Scientist: What surface does this nanobody cover on its target, a DUF7344 domain-containing protein from Halogranum?

The target sequence is MNSAFQTGHGDDASDLTRDDISADALDTMFDVLSADRRRHTLQYLVETDATVPLSKLAAAVATAEAGESSASTDAQQQVAIDLHHRHLPKLADEGLISYDVDANLTTVTETGRKFDTVRTSLLENML

The starting nanobody is QVQLQESGGGLVQPGGSLRLSCAASGTTFSSGAHGWYRQAPGKERELVASINFLGFTDYAESVEGRFTISRDNVKNTLYLQMNSLKPEDTAMYYCRDNRSNSWGQGTQVTVSS

The two are predicted to dock like this:
């Protein structure tokens, strides 16, 4: 049994299974999930459950992408640039994170935390 | 171009209720993320409630259990039902569209005996 769903307070993966999801909402969901870098970003922010500087986020994401204990400084810098210009704005536009561009600080929102259960549910159901 | 217009504010006694509405053009409330924010005099604007493209909601701790965000896809309207109002809820309330970073002009809510 896939048990990614929660009870009590609403807004979790169980709300995803309701018939009200629009075609536009489905397109947005898959667009967000289509990039490995965005998936790693959400996973890391949810697991850390704290405000994270861009440099620390980029290091963690680069390491996760490489499948190693650490990533090179160059890889971390390229990930930071890409996160700053592409992925973090996109996640913030969809309400999944809060990104303070001036301070380069990120945190996952409660709706982003709930959204990440969709990612884990998809993986569980595909395997 | 996204345009947002709030309405439904007013003067109400403590313990009363109001329903705010936000009408939109250039975007739909069924897609993307949207929210209600408020700003009291001398304070920073703060998030009150949000709803995302999947219908997931979030609330400020100070309003949880008293306020409800919702939307009507037919009317393309975002709502904030505010119950059990307190003087501390007095503020200008704004509707926001995240993708365009667009704001309405605001509607005043005043809770006073």
């Amino acid at each position: 049994m896939n048990s990614a769903f929660q009870t009590g307070h609403g807004d979790d993966a169980s709300d995803l299974t309701r018939d009200d999801i629009s075609a536009d909402a489905l397109d947005t969901m898959f667009d967000v999930l289509s990039a490995d870098r965005r998936r790693h970003t959400l996973q890391y922010l949810v697991e850390t459950d704290a405000t994270v500087p861009l440099s620390k986020l980029a290091a963690a994401v680069a390491t996760a992408e490489a499948g190693e204990s650490s990533a090179s400084t160059d890889a971390q810098q390229q990930v930071a640039i890409d996160l700053h210009h592409r992925h973090l704005p996109k996640l913030a536009d969809e309400g999944l994170i809060s990104y303070d561009v001036d301070a380069n600080l990120t945190t996952v929102t409660e709706t982003g935390r709930k959204f990440d259960t969709v990612r884990t549910s998809l993986l569980e159901n595909m395997l | 171009q996204v345009q947002l217009q709030e309405s439904g504010g007013g003067l109400v006694q403590p313990g009363g209720s109001l329903r705010l509405s936000c009408a939109a053009s250039g975007t739909t409330f069924s897609s993307g993320a949207h929210g209600w924010y408020r700003q009291a005099p001398g304070k920073e604007r703060e998030l009150v409630a949000s709803i995302n493209f999947l219908g997931f909601t979030d609330y400020a701790e100070s309003v949880e259990g008293r306020f409800t965000i919702s939307r009507d896809n037919v009317k393309n309207t975002l709502y904030l039902q505010m119950n059990s109002l307190k003087p501390e809820d007095t503020a200008m309330y704004y509707c926001r569209d995240n993708r365009s970073n667009s704001w309405g002009q605001g509607t005043q809510v005043t809770v006073s005996s």

Colleague: It covers a largely helical patch, where the target's hydrophobic A25, M29 and F115 lie among charged D93, E94, E110 and K114. Numbering runs sequentially along each chain, without an antibody scheme. Every structure here, and every rise, fall or lack of change in binding, is a computational estimate rather than a measurement.

Scientist: The first design has T57K in CDR2 and R99Y in CDR3. T57 hydrogen-bonds to target D11 and, through backbone, K114. R99 hydrogen-bonds to target T28, touches D93 and forms a salt bridge with E94. What happens?

Colleague: It is a far poorer predicted binder, with no reliable placement on the target. Tyrosine cannot supply arginine's positive charge, which may matter, though either replacement could be responsible.

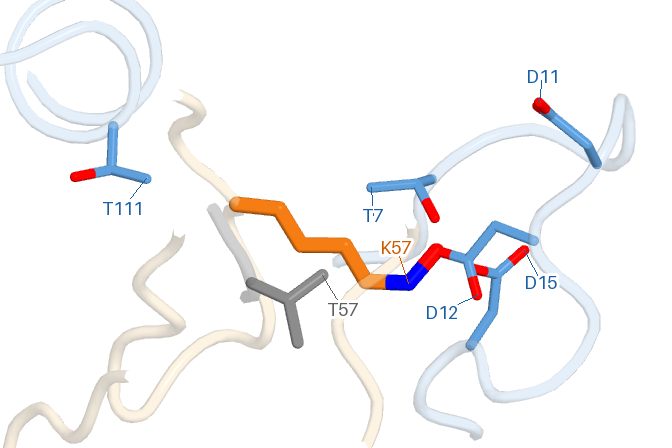
T57K near target D11, D12 and T111, with the old side chain gray, the new one orange and target residues blue. Only one of the repeated predictions is pictured each time, with dashes for its possible hydrogen bonds; a bond that most other predictions lack is treated as absent in the text.

Scientist: What about F53Y and F56Y in CDR2? F53 contacts target A25, T28, M29, E94 and F115, while F56 meets target D11, D12, A13, T111, K114, F115 and V118.

Colleague: They are expected to reduce affinity sharply. The new contacts are uncertain, but burying hydroxyls against hydrophobic side chains could be costly.

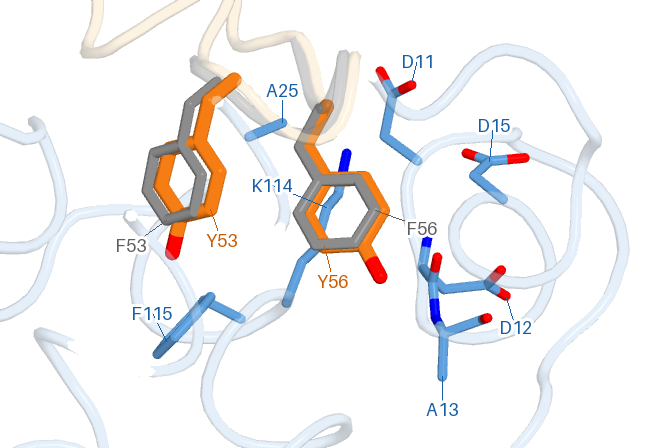
F53Y and F56Y laid onto the earlier pose, near target A25, K114 and F115.

Scientist: Next, F56H comes with N52Y and N98R. N52 in CDR2 rests on target T111; N98 in CDR3 touches target D93 and hydrogen-bonds to the A92 backbone.

Colleague: That is a large predicted loss, without a dependable pose. Two bulkier side chains and a more polar ring might each disturb the fit.

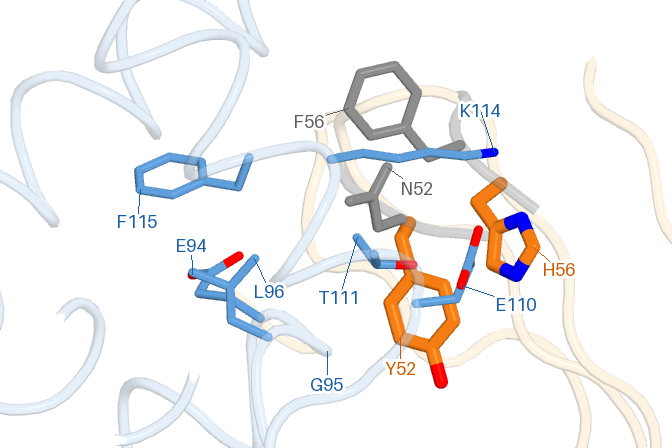
F56H and N52Y near target G95, T111 and F115.

Scientist: And F56I with N98S, changing the ring against target F115 and the amide beside target D93?

Colleague: The pair is predicted to impair binding severely. Both side chains shrink and might lose contact, but with the complex unresolved I cannot blame either alone.

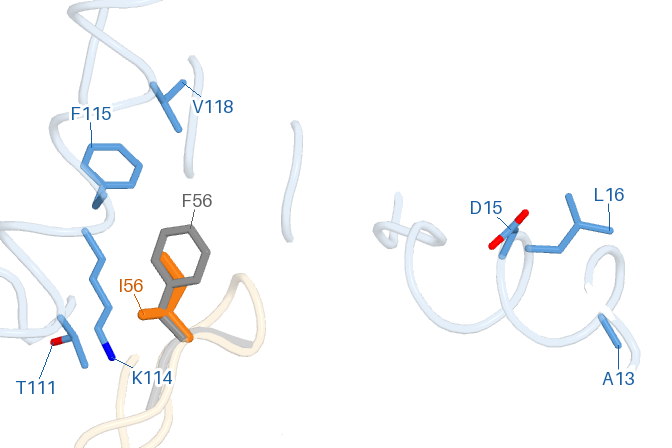
F56I near target T111, K114, F115 and V118.

Scientist: A33 in CDR1 touches target E94, and L54 in CDR2 touches target F115. How do A33Q and L54V fare?

Colleague: They make a much poorer predicted binder, with no clear docking position. Glutamine may need more room than is available, or valine may lack leucine's reach.

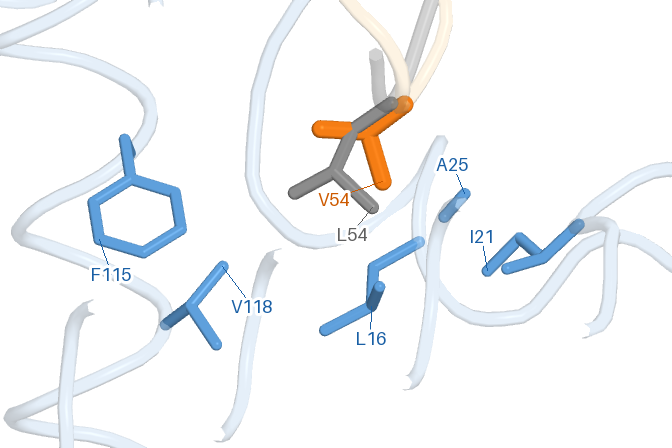
L54V laid onto the earlier pose, near target A25, F115 and V118.

Scientist: Take N52S, T57A and D58N, all in CDR2. The original residues meet target T111, D11 with K114, and E110, respectively.

Colleague: Affinity is expected to fall steeply, and the placement is unreliable. Losing threonine's hydroxyl or aspartate's charge could upset the polar contacts here.

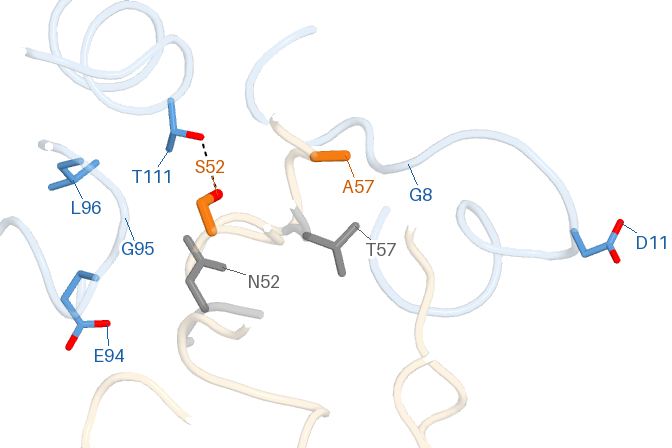
T57A and N52S near target D11, G95 and T111.

Scientist: What if F53Y is paired with F56T, altering both rings that meet target F115?

Colleague: The predicted loss is large, and no convincing complex emerges. Both replacements bring hydroxyls to a partly nonpolar surface, a plausible penalty.

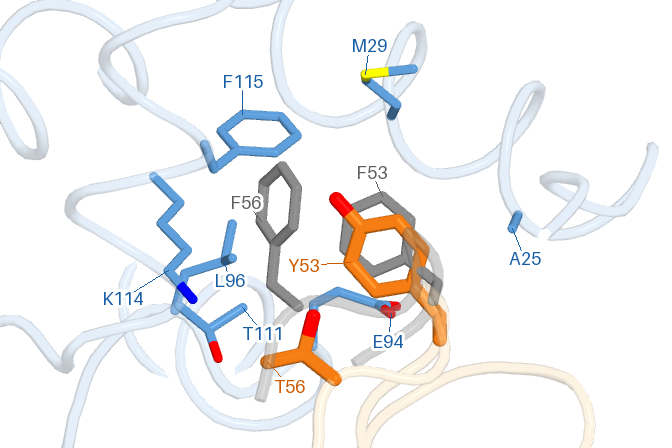
F53Y and F56T near target M29, T111 and F115.

Scientist: Then A33T and G55V? A33 sits against target E94, while G55 in CDR2 has no lasting target contact.

Colleague: These are predicted to impair binding greatly, so the starting design stays the best so far. The pose is uncertain; branched side chains might crowd the interface or strain the loop.

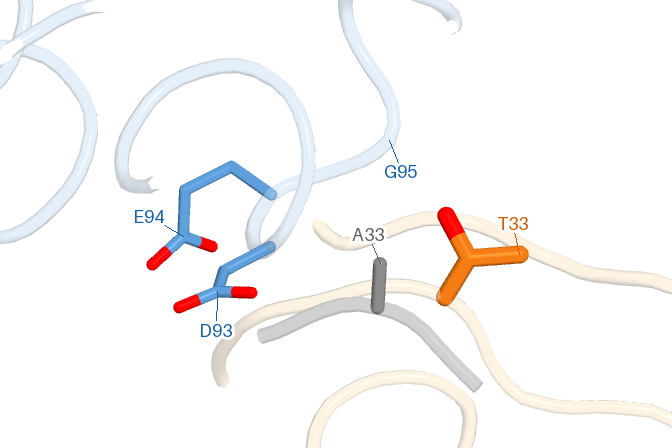
A33T near target D93, E94 and G95.

Scientist: Now T27I in CDR1 comes with G55S. Neither original residue touches the target consistently.

Colleague: This is a better predicted binder, and both replacements carry forward. Neither new residue makes steady contact, and binder T57 loses its hydrogen bond to target D11, so the contacts don't explain the gain.

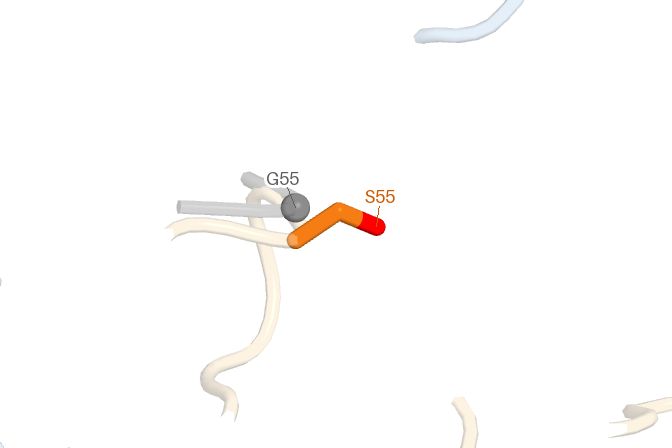
G55S, with no target residue close enough to be drawn.

Scientist: On that background, what of S31G, N52I and F56I? S31 in CDR1 has no steady contact, N52 grazes target E94, L96 and T111, and F56 lies against target T111, K114, F115 and V118.

Colleague: They are expected to reduce affinity greatly. There is no trustworthy pose to show why.

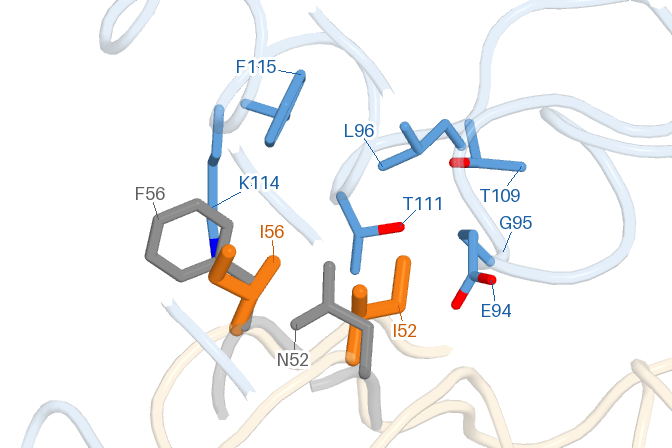
F56I and N52I laid onto the earlier pose, near target G95, T111 and F115.

Scientist: And just N52I and F56I, at those same sites around target T111?

Colleague: Again it is a large predicted loss with uncertain placement, so the previous loss doesn't require S31G.

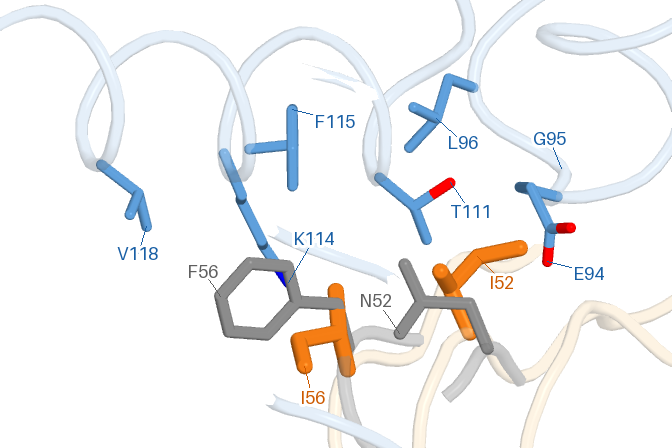
F56I and N52I laid onto the earlier pose, near target T111, F115 and V118.

Scientist: Suppose N52I and F56I come with S55G, reverting a serine that has no steady target contact.

Colleague: That is predicted to improve binding, and it becomes the best design so far. The pose shifts: I52 rests on target G95 and T111, and I56 on target T111, K114 and F115. Binder S31, F53 and L54 gain contacts with target D24, L96 and M29, respectively. Only position 55 differs from the previous design, so glycine makes the difference with these isoleucines. Its backbone freedom probably lets the loop seat them.

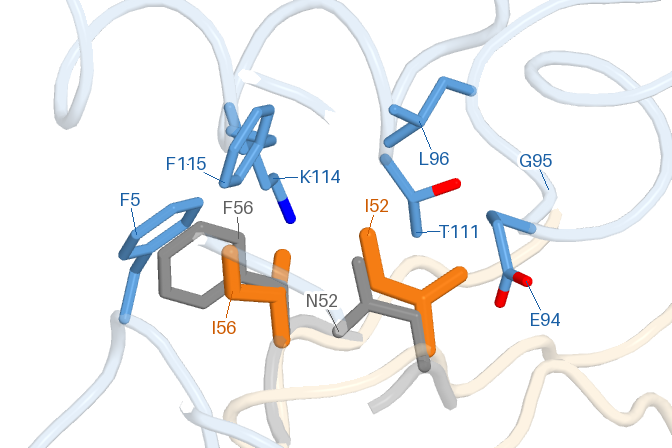
F56I and N52I near target G95, T111 and F115, with the old binder laid onto the new pose.

Scientist: From there, consider A33Q, I52N and I56L. A33 touches target E94, and both isoleucines meet the patch around target T111.

Colleague: It is a far poorer predicted binder, lacking a settled pose. Asparagine may give up nonpolar packing, leucine branches differently, and glutamine could crowd its site.

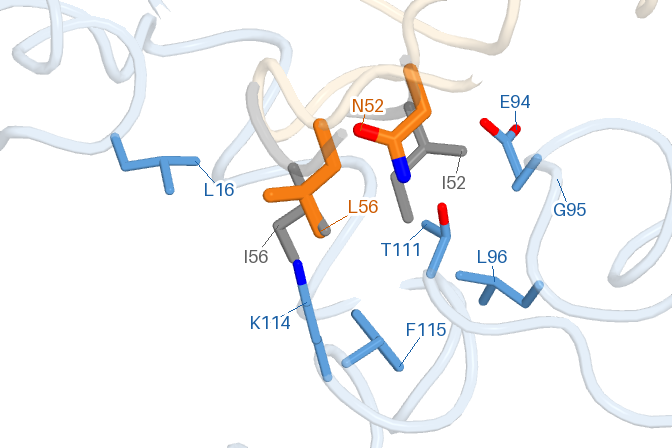
I56L and I52N near target G95, T111 and F115.

Scientist: What about A33K and F53K? Both old residues touch target E94, and F53 also meets target A25, T28, M29, L96 and F115.

Colleague: Binding is predicted to suffer badly, with no dependable contacts to inspect. Nearby acidic groups probably cannot compensate for putting a charge into the ring's hydrophobic site.

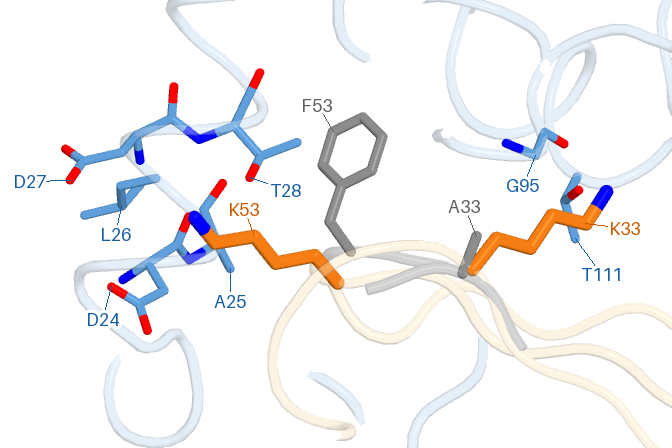
F53K and A33K laid onto the earlier pose, near target D24, A25 and T28.

Scientist: In CDR1, F29 has no steady target contact, while S31 touches target D24 and A25. What do F29L and S31G do?

Colleague: They are expected to enhance affinity, and both are kept. G31 makes a backbone hydrogen bond with target T28, and neighboring binder S30 now rests on target D24 and hydrogen-bonds to it and S22. L29 makes no lasting contact. Glycine may let the loop approach more closely, though leucine could also reshape it.

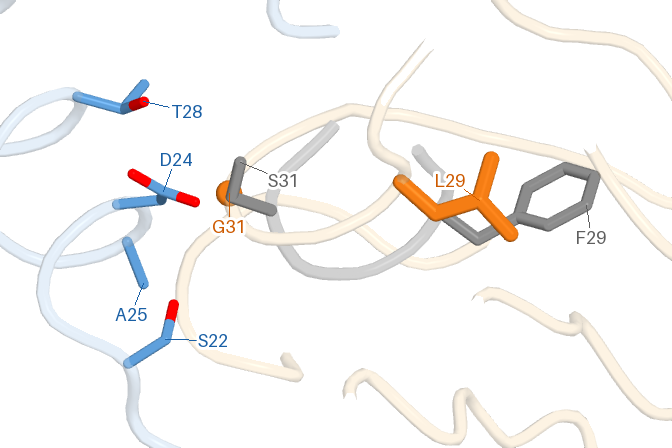
S31G and F29L near target S22, D24, A25 and T28.

Scientist: Next are F53I and N98P. F53 occupies the site around target M29 and F115, and N98 touches target D93.

Colleague: A large predicted loss follows, and the pose is doubtful. Isoleucine may not fill the ring's space, and proline could distort CDR3.

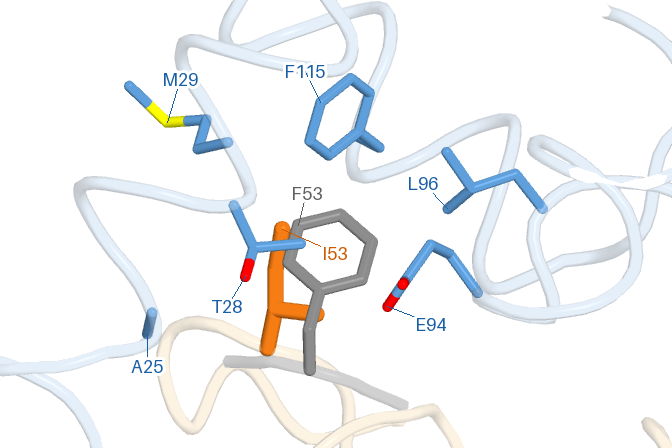
F53I near target M29, L96 and F115.

Scientist: How about G31T and L54K? G31 has that backbone bond with target T28, and L54 lies against target M29 and F115.

Colleague: They give a much poorer predicted binder that cannot be placed reliably. Threonine might obstruct the close approach, while lysine brings charge to a hydrophobic contact.

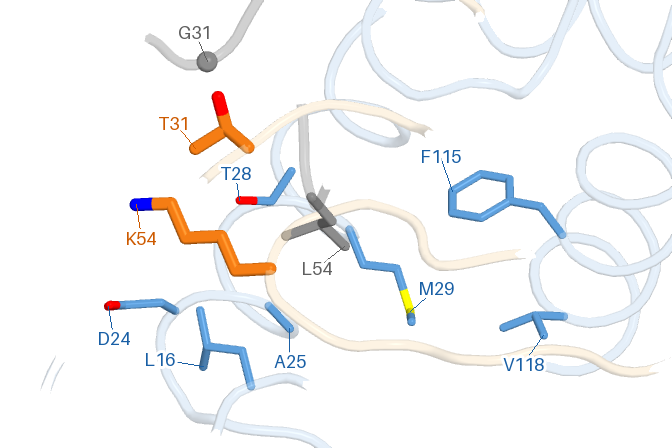
L54K and G31T near target T28, M29 and F115.

Scientist: And I52F, F53L and R99Q? I52 meets target G95 and T111, F53 the site around target M29, and R99 target T28, D93 and E94.

Colleague: Together they are predicted to impair binding severely, leaving the arrangement unclear. Crowding, lost aromatic packing and a missing salt bridge are all possible causes.

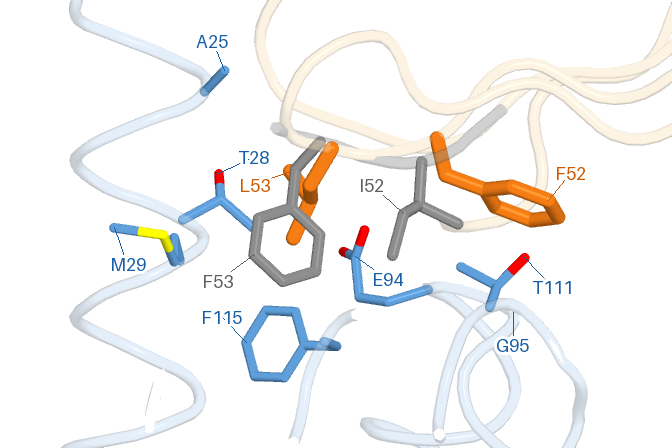
F53L and I52F near target M29, G95, T111 and F115.

Scientist: What of F53E, in that same hydrophobic site, with D58K? D58 touches target E110 and forms a salt bridge with target K114.

Colleague: They are expected to reduce affinity sharply, and no credible pose remains. Glutamate would probably bury a charge, and lysine could repel target K114.

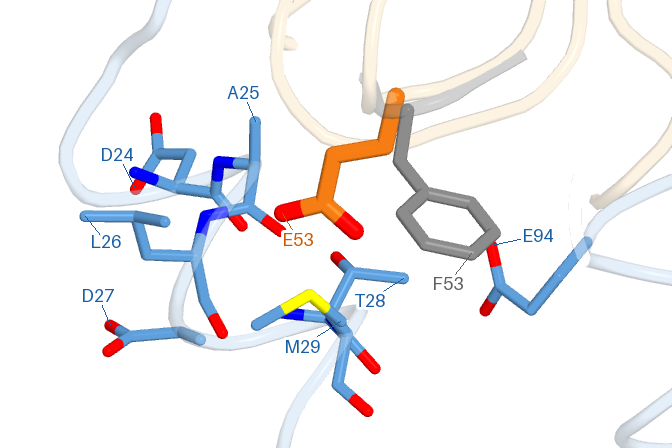
F53E laid onto the earlier pose, near target T28, M29 and E94.

Scientist: Which design comes out best overall?

Colleague: The one carrying T27I, F29L, S31G, N52I and F56I, with glycine restored at 55. It is a far better predicted binder than the start, with a confidently modelled interface.

Its sequence is QVQLQESGGGLVQPGGSLRLSCAASGITLSGGAHGWYRQAPGKERELVASIIFLGITDYAESVEGRFTISRDNVKNTLYLQMNSLKPEDTAMYYCRDNRSNSWGQGTQVTVSS

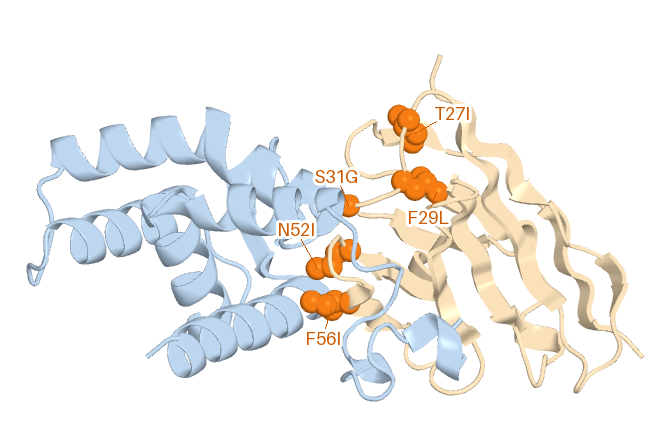
The whole final complex, with the target pale blue, the binder pale orange and side chains that differ from the start as orange spheres.

Scientist: So what does this target want from a binder?

Colleague: The predictions favor a hydrophobic CDR2 center: phenylalanine at 53 against target M29, L96 and F115, leucine at 54, and isoleucines at 52 and 56 around target T111, provided glycine sits at 55. In CDR1 they favor G31, arriving with L29, so that S30 and the backbone can hydrogen-bond to target S22, D24 and T28. Complementary charges complete the interface, with binder R99 pairing with target E94 and binder D58 with target K114.

They argue against polar or charged groups at binder 53 and 54, anything larger than alanine at 33, and removing either salt bridge. Those cautions come from combined replacements, so each one's individual cost remains uncertain.